The target is a metallophosphoesterase family protein from an unclassified Akkermansia.

Target sequence, possibly a single domain: MLIAAISDIHDHTVNLALILEEIRESNCSRIVCMGDICEPSTLHELIESTRGIPVDIAYGNNDEAYGLQMVASKAAHITLQGSVGKLTSDNFKLAFTHYPHHAGKLAASGMYDAVLYGHDHRAAVSRIGSCILANPGEVVGNRSGKSSYGILDTEAKTFTIHPLTFHP

Starting nanobody, numbered sequentially rather than by an antibody scheme: QVQLVESGGGLVQAGGSLRLSCAASRSISSLDSMGWYRQAPGKQRELVADIIGPDIKLYADSVKGRFTIARDNAKNTAYLQMNSLKPEDTAVYYCNASYYDHDDVDLWGQGTQVTVSS

Structure prediction before any mutation:
Amino acid sequence: MLIAAISDIHDHTVNLALILEEIRESNCSRIVCMGDICEPSTLHELIESTRGIPVDIAYGNNDEAYGLQMVASKAAHITLQGSVGKLTSDNFKLAFTHYPHHAGKLAASGMYDAVLYGHDHRAAVSRIGSCILANPGEVVGNRSGKSSYGILDTEAKTFTIHPLTFHP
Amino acid sequence: QVQLVESGGGLVQAGGSLRLSCAASRSISSLDSMGWYRQAPGKQRELVADIIGPDIKLYADSVKGRFTIARDNAKNTAYLQMNSLKPEDTAVYYCNASYYDHDDVDLWGQGTQVTVSS
């Protein structure tokens, strides 16, 4: 299974749209978002651009949960999972959360095959034991100078960072 | 300076129960983590149970189904309910807290002894 990962959108709907177009051209069956969307209108854009693909979301520190819940309640393919999200596919256990420190503790627990995070806007791939610990980078692109997303391959047990190669 | 104070340790017979408490001297955010580690003589310190942020609970395999961790945010206190205690649970139990936004700061209590007699 291929799972696309995005984080730290910060209302940059132009980069979001470009990333989602690349994700649509991939064979990803799911999308996970590690938060900092931030406005309900940005979540609306995410919803409209991801029809037919399940999207699971963990909250970031800049997300307004009530407003996001109101928008998400109108879309069957969106699941707001709260402070941590979890997915299991064919015995592959994925957790995703916004904060790097929480992700590190989850990865060190030995309970997951991968833990994805965001918050610090830095794309990174590492491992704690056999557990993948990764940040897809930021959609917004203004902290690191690059907009990126990630693809988790649950069969190969790999996480690959995909930078946008062109920004308008 | 935030201090963690453990209480509730002691001597108990196998099959018995104890409840550990860990109180923080200042407010700890609901996004921070609080948990318990233990160290038996001649062994490395190991995770027992942890609450990560508001609602993630982790347990070591050796204690699943016997131990329950809980947190009272209003009191800045974590609790560890230890049931069906075994002699191999004998250790010094340390409370730990970690800040969600400070990578290099962990807080540790001074430890409380738990001794389970056979």

All structures were computed rather than measured, as was every verdict on whether binding rose, fell or held steady.

## Candidate 1: positions 33 and 99

The binder's Ser33, in CDR1, was changed to Ile and its Tyr99, in CDR3, to Leu. Ser33 had rested against the target's Lys105, while Tyr99 only grazed the target's His101. In silico, the pair sharply lowered affinity, and the starting design remained the current lead. No reliable binding geometry emerged, so neither mutation could be singled out.

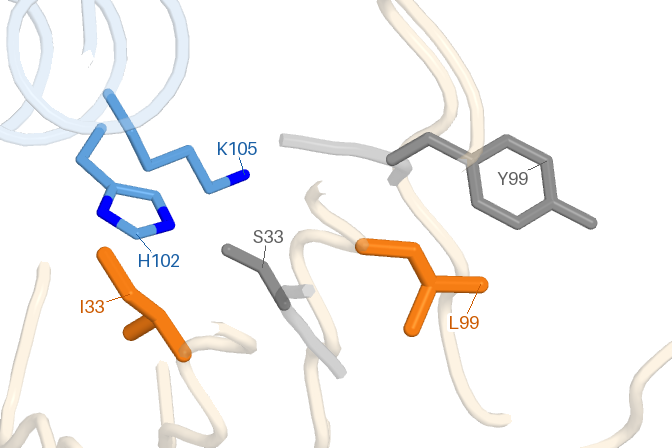
Ser33 to Ile and Tyr99 to Leu near target His102 and Lys105, with old side chains gray, new ones orange and target residues blue. Dashes in these pictures mark polar contacts in a single prediction; a bond that most other predictions lack is treated as absent in the text.

## Candidate 2: positions 32 and 104

The mutations were Asp32 to Leu in CDR1 and Asp104 to Phe in CDR3. Neither aspartate had a lasting contact with the target. This variant's affinity was estimated to be higher than the starting design's, and it became the current lead.

Leu32 packed against the target's Tyr99 and His102, and Phe104 against its His101 and His102. The binder shifted, exchanging several contacts elsewhere. Covering these rings with nonpolar side chains probably suited them better than leaving unpaired charges nearby.

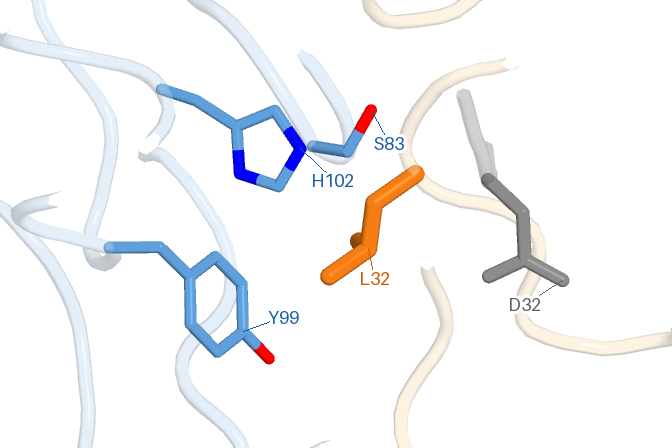
Asp32 to Leu near target Ser83, Tyr99 and His102, with the old binder laid onto the new pose.

## Candidate 3: positions 30 and 56

Ser30 to Gly in CDR1 came with Ile56 to Thr in CDR2. Ser30 had no regular partner, whereas Ile56 lay against the target's Val84, Lys86 and Leu106. In the model, the pair appeared to impair binding severely, and it was dropped.

Thr56 kept Val84 and Lys86 but not Leu106, and the binder's Phe104 lost the target's His102. Gly30 made no steady contact, but glycine's flexibility may have loosened CDR1, so the threonine was not necessarily responsible.

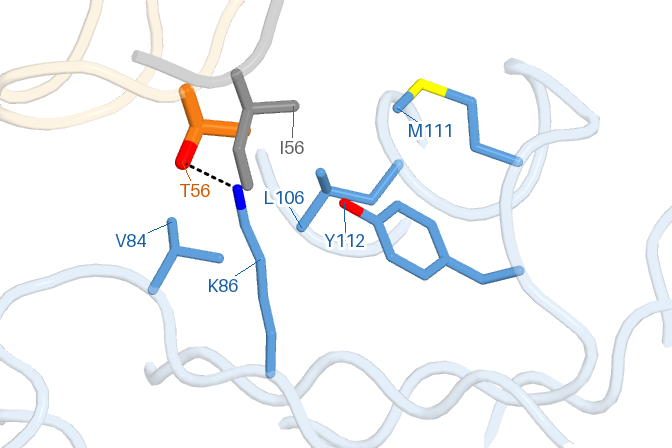
Ile56 to Thr beside target Val84, Lys86 and Leu106.

## Candidate 4: positions 58 and 98

Leu58 to Ser in CDR2 was paired with Ser98 to Thr in CDR3. On a target helix, Leu58 had leaned on Lys105 and Ser98 had hydrogen-bonded to His102. The substitutions greatly reduced predicted affinity and were discarded. The complex could not be modelled with confidence; losing leucine's nonpolar bulk was one possible cause.

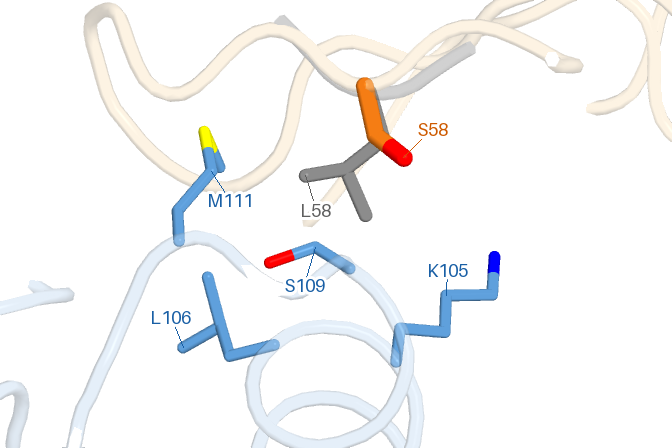
Leu58 to Ser near target Lys105, Leu106 and Ser109.

## Candidate 5: positions 54 and 58

Both mutations fell in CDR2: Pro54 to Glu and Leu58 to Ile. Pro54 had brushed the target's Ser83, and Leu58 had packed against its Lys105. Set against the current lead, the variant came out ahead in computed affinity, and both mutations were carried forward.

Ile58 retained Lys105 and also reached the target's Ser109, while Glu54 found no stable partner. Isoleucine's branching may have fitted the helix better, though its effect was not isolated.

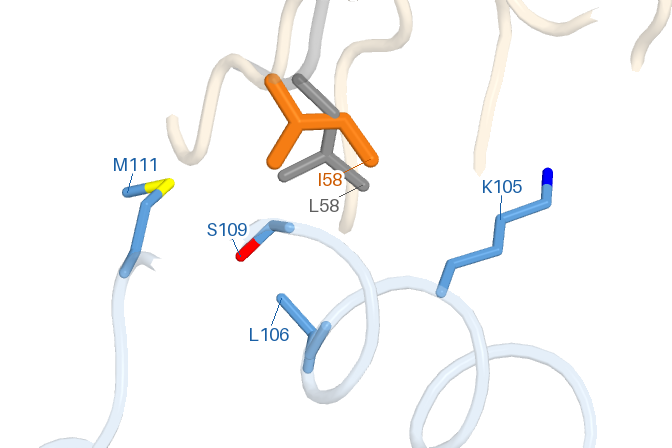
Leu58 to Ile beside target Lys105, Leu106 and Ser109.

## Candidate 6: positions 32 and 55

This candidate carried Leu32 to Trp and Asp55 to Trp. Leu32 had covered the target's Tyr99 and His102, and Asp55, in CDR2, had formed a salt bridge with its Lys86. In silico, affinity fell steeply, so the current lead stood.

Trp32 kept both partners, but Trp55 merely skimmed the target's Gln81 and Val84. The salt bridge vanished, as did contacts from the binder's Tyr37 and Ile58 to target Lys105 and from Ile56 to Lys86. The bulky rings may have pushed neighboring residues off the target.

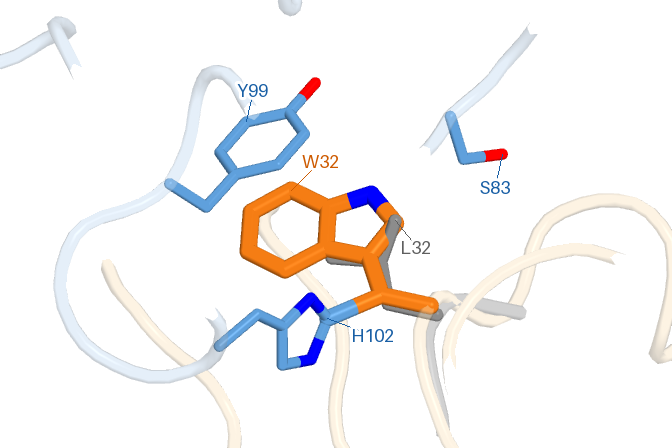
Leu32 to Trp beside target Tyr99 and His102.

## Candidate 7: positions 32 and 56

Leu32 to His accompanied Ile56 to Asp. Leu32 had sat against the target's Tyr99 and His102, and Ile56 against its Val84, Lys86 and Leu106. Affinity was estimated to be far below the current lead's, and neither mutation was kept.

His32 retained only a faint contact with His102. Asp56 gained a salt bridge to Lys86 and a hydrogen bond to the target's Tyr112, but the binder's Asp55 lost its own bridge, and hydrogen bonds from its Ser33 and Tyr37 disappeared. The new polar contacts probably could not repay the lost packing and the cost of placing a charge against Val84 and Leu106.

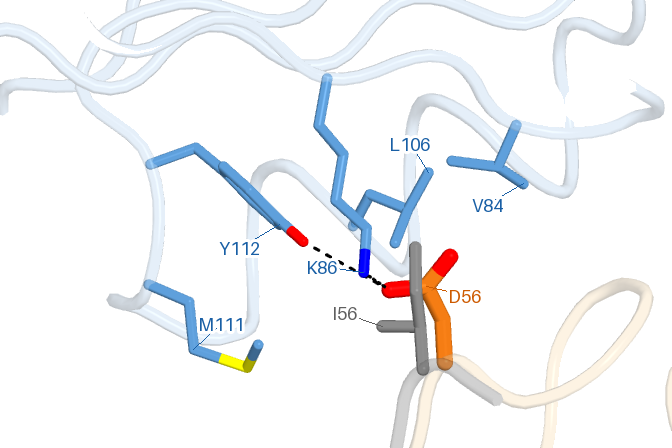
Ile56 to Asp among target Val84, Lys86, Leu106 and Tyr112.

## Candidate 8: positions 58 and 100

The mutations were Ile58 to Trp and, in CDR3, Tyr100 to Ser. Ile58 had touched the target's Lys105 and Ser109, and Tyr100 its loop residue Asn61. Together they appeared to weaken modelled binding drastically and were set aside. No dependable complex was obtained. Tryptophan may have crowded the helix, or serine may have left Asn61 uncovered.

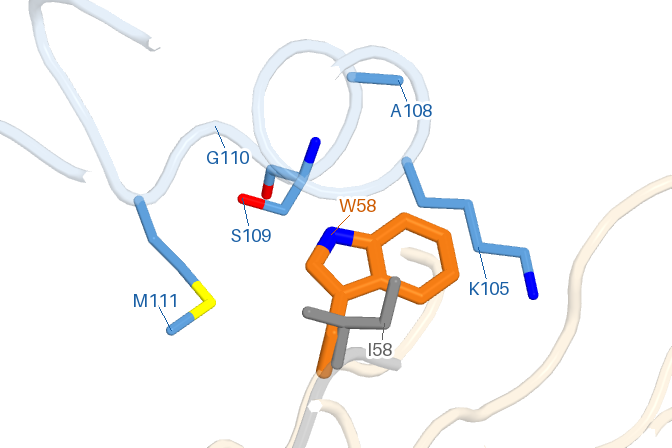
Ile58 to Trp near target Lys105, Ser109 and Met111.

## Candidate 9: positions 56 and 98

Ile56 to Phe was combined with Ser98 to Ile. Ile56 had contacted the target's Val84, Lys86 and Leu106, and Ser98 had hydrogen-bonded to its His102. The substitutions markedly reduced predicted affinity, leaving the current lead in place.

Phe56 kept the same neighbors, while Ile98 packed against the target's His101 and Lys105 but could not replace the hydrogen bond. The binder's Asp55 also lost its salt bridge, and Tyr37 its hydrogen bond. Added bulk was apparently a poor trade for these polar contacts.

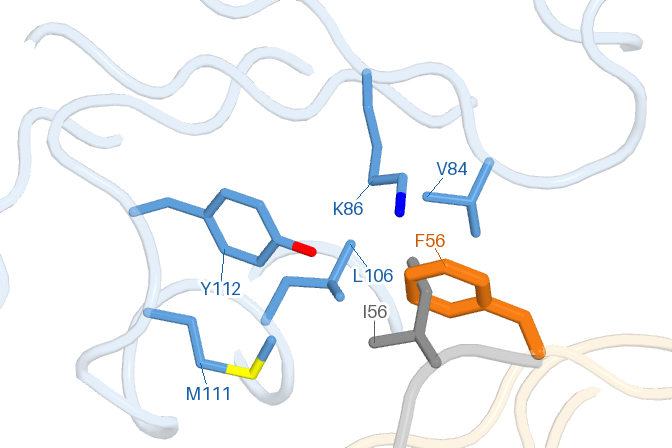
Ile56 to Phe beside target Val84, Lys86 and Leu106.

## Candidate 10: positions 98 and 100

CDR3 received Ser98 to Asp and Tyr100 to Arg. Ser98 had hydrogen-bonded to the target's His102, and Tyr100 had rested on its Asn61. In computed affinity, the variant came out behind the current lead and was not kept.

Asp98 hydrogen-bonded to the target's His101 and His102, and Arg100 to the backbone of Asn61. The binder's Phe104 traded His102 for the target's Tyr99. Losing the ring at position 100 may have mattered, but the contacts gave no clear explanation.

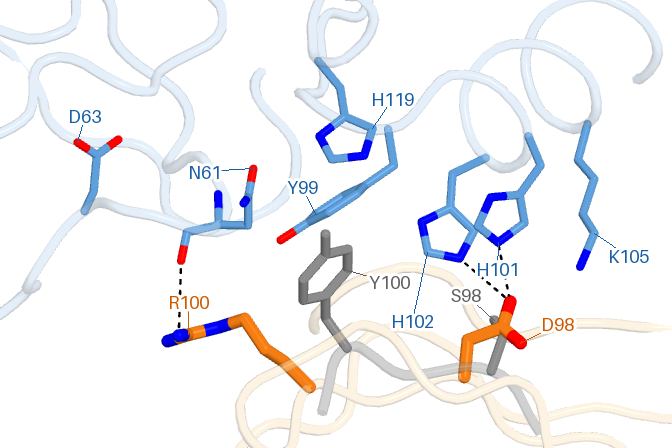
Tyr100 to Arg and Ser98 to Asp near target Asn61, His101 and His102.

## Candidate 11: positions 52 and 100

Ile52 to Phe in CDR2 came with Tyr100 to Gln. Ile52 had nestled against the target's His102, Lys105 and Leu106, and Tyr100 against its Asn61. In silico, the pair lowered affinity heavily and was abandoned. The binder found no convincing placement. Phenylalanine may have been too large for this central site, although Tyr100 had again been removed.

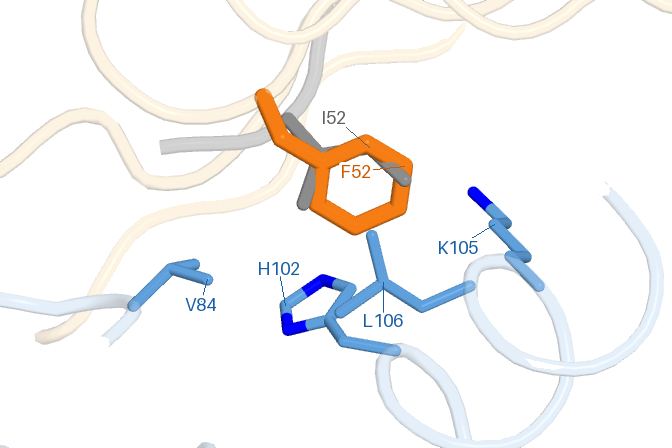
Ile52 to Phe near target His102, Lys105 and Leu106.

## Candidate 12: positions 56, 57 and 101

The binder took Ile56 to Thr, Lys57 to Ile and Asp101 to Ala. Ile56 had packed against the target's Val84, Lys86 and Leu106, Lys57 had grazed its Met111, and Asp101, in CDR3, had no steady partner. Affinity was estimated to exceed the current lead's, and this variant replaced it.

Thr56 packed against Val84 and Lys86 and hydrogen-bonded to the latter, while Ile57 and Ala101 added no contacts. The binder's Glu54 gained hydrogen bonds to the target's Ser83, though Asp55 lost its salt bridge. Threonine's methyl and hydroxyl plausibly suited this partly polar patch, but candidate 3 had carried the same mutation, so its value seemed to depend on the surrounding residues.

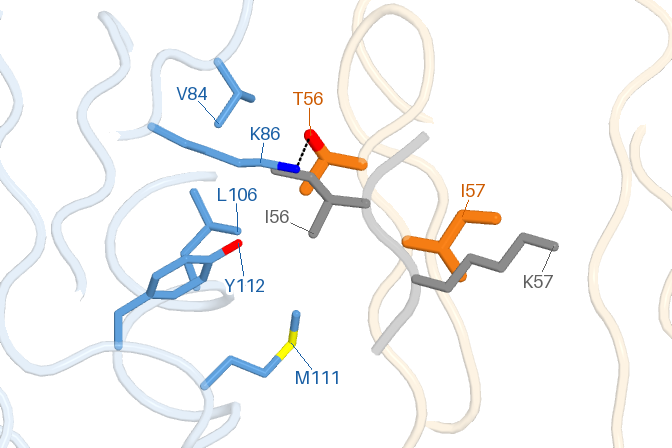
Ile56 to Thr and Lys57 to Ile near target Val84, Lys86 and Met111.

## Candidate 13: positions 98 and 106

The binder's CDR3 received Ser98 to Asp and Asp106 to Glu. Ser98 had hydrogen-bonded to the target's His102, and Asp106 had only just reached its His101. The pair appeared to improve modelled binding, giving a new current lead.

Asp98 kept the hydrogen bond, packed against His102 and formed a salt bridge with the target's Lys105. The longer Glu106 hydrogen-bonded to His101, although the binder's Ser33 lost its bond to His102. Acidic groups likely complemented this histidine- and lysine-bearing helix. In candidate 10, alongside Arg100, Asp98 had made no such bridge.

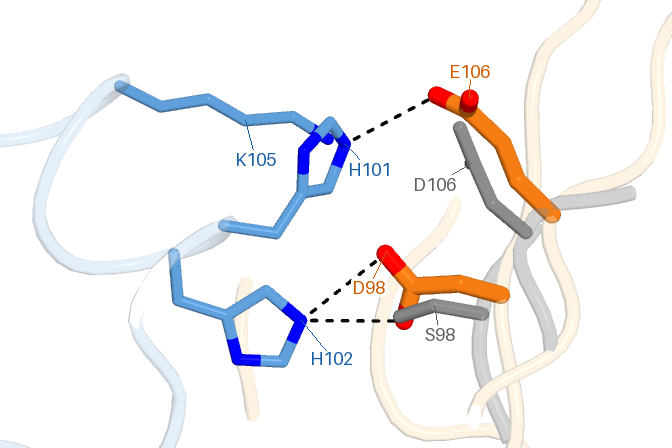
Ser98 to Asp and Asp106 to Glu beside target His101, His102 and Lys105.

## Candidate 14: positions 98 and 104

Asp98 to Gly was paired with Phe104 to Tyr. Asp98 had engaged the target's His102 and Lys105, and Phe104 had covered its Tyr99, His101 and His102. The substitutions reduced predicted affinity and were not retained.

Tyr104 preserved that packing and added a hydrogen bond to His102, but Gly98 held no contact, and the binder's Leu32 and Tyr100 each lost a partner. Removing the carboxylate probably cost more than the hydroxyl returned.

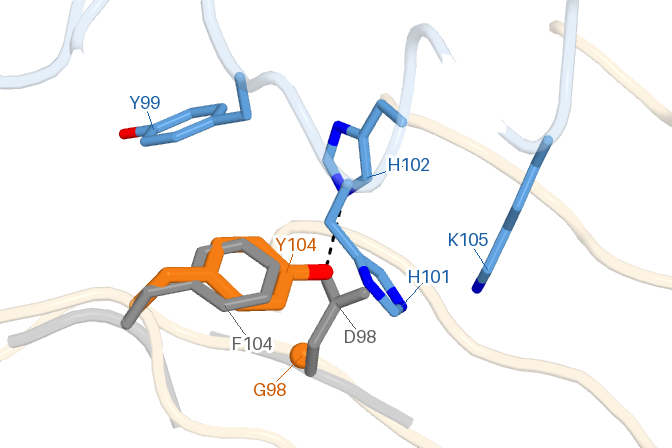
Phe104 to Tyr and Asp98 to Gly near target Tyr99, His101, His102 and Lys105.

## Candidate 15: positions 56, 98 and 104

The mutations were Thr56 to Met, Asp98 to Ile and Phe104 to Tyr. On the target, Thr56 had contacted Val84 and Lys86, Asp98 had bonded to His102 and Lys105, and Phe104 had covered Tyr99, His101 and His102. Computed affinity came out far behind the current lead's, and all three were dropped. No trustworthy complex emerged, perhaps because polar contacts to both lysines had been removed at once.

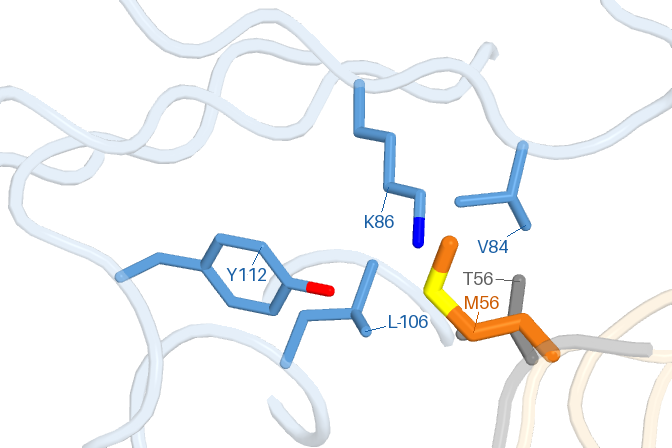
Thr56 to Met near target Val84, Lys86 and Leu106.

## What the target wanted from a binder

Candidate 13 was the best overall, with a confidently modelled interface and predicted binding far above the starting design's. It carried Leu32, Glu54, Thr56, Ile57, Ile58, Asp98, Ala101, Phe104 and Glu106.

Final sequence: QVQLVESGGGLVQAGGSLRLSCAASRSISSLLSMGWYRQAPGKQRELVADIIGEDTIIYADSVKGRFTIARDNAKNTAYLQMNSLKPEDTAVYYCNADYYAHDFVELWGQGTQVTVSS

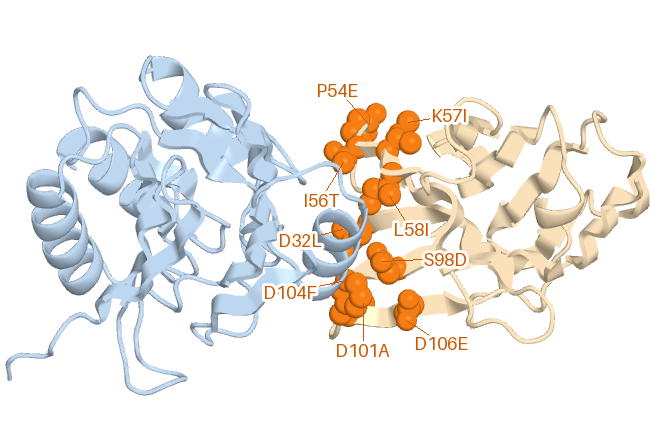
The final complex, with the target pale blue, the binder pale orange and side chains that differ from the start as orange spheres.

The predictions favored nonpolar cover for the target's Tyr99, His101 and His102, supplied by the binder's Leu32 and Phe104, with its Tyr100 lying against target Asn61 and Tyr99. They favored medium-sized aliphatic residues, Ile52 and Ile58, along the target helix at Lys105 and Leu106, and a compact residue such as Thr56 by target Val84 and Lys86. Polar partners completed the interface: the binder's Asp50, Asn96 and Asp98 met target Lys105, Asp98 also bonded to His102, and Glu106 reached His101.

The predictions disfavored variants with large aromatics at binder positions 52, 55, 56 or 58, His or Trp at 32, Asp at 56, Ser at 58, Gly or Ile at 98, or a replacement for Tyr100. Since mutations were always made together, these preferences remained inferences about combinations.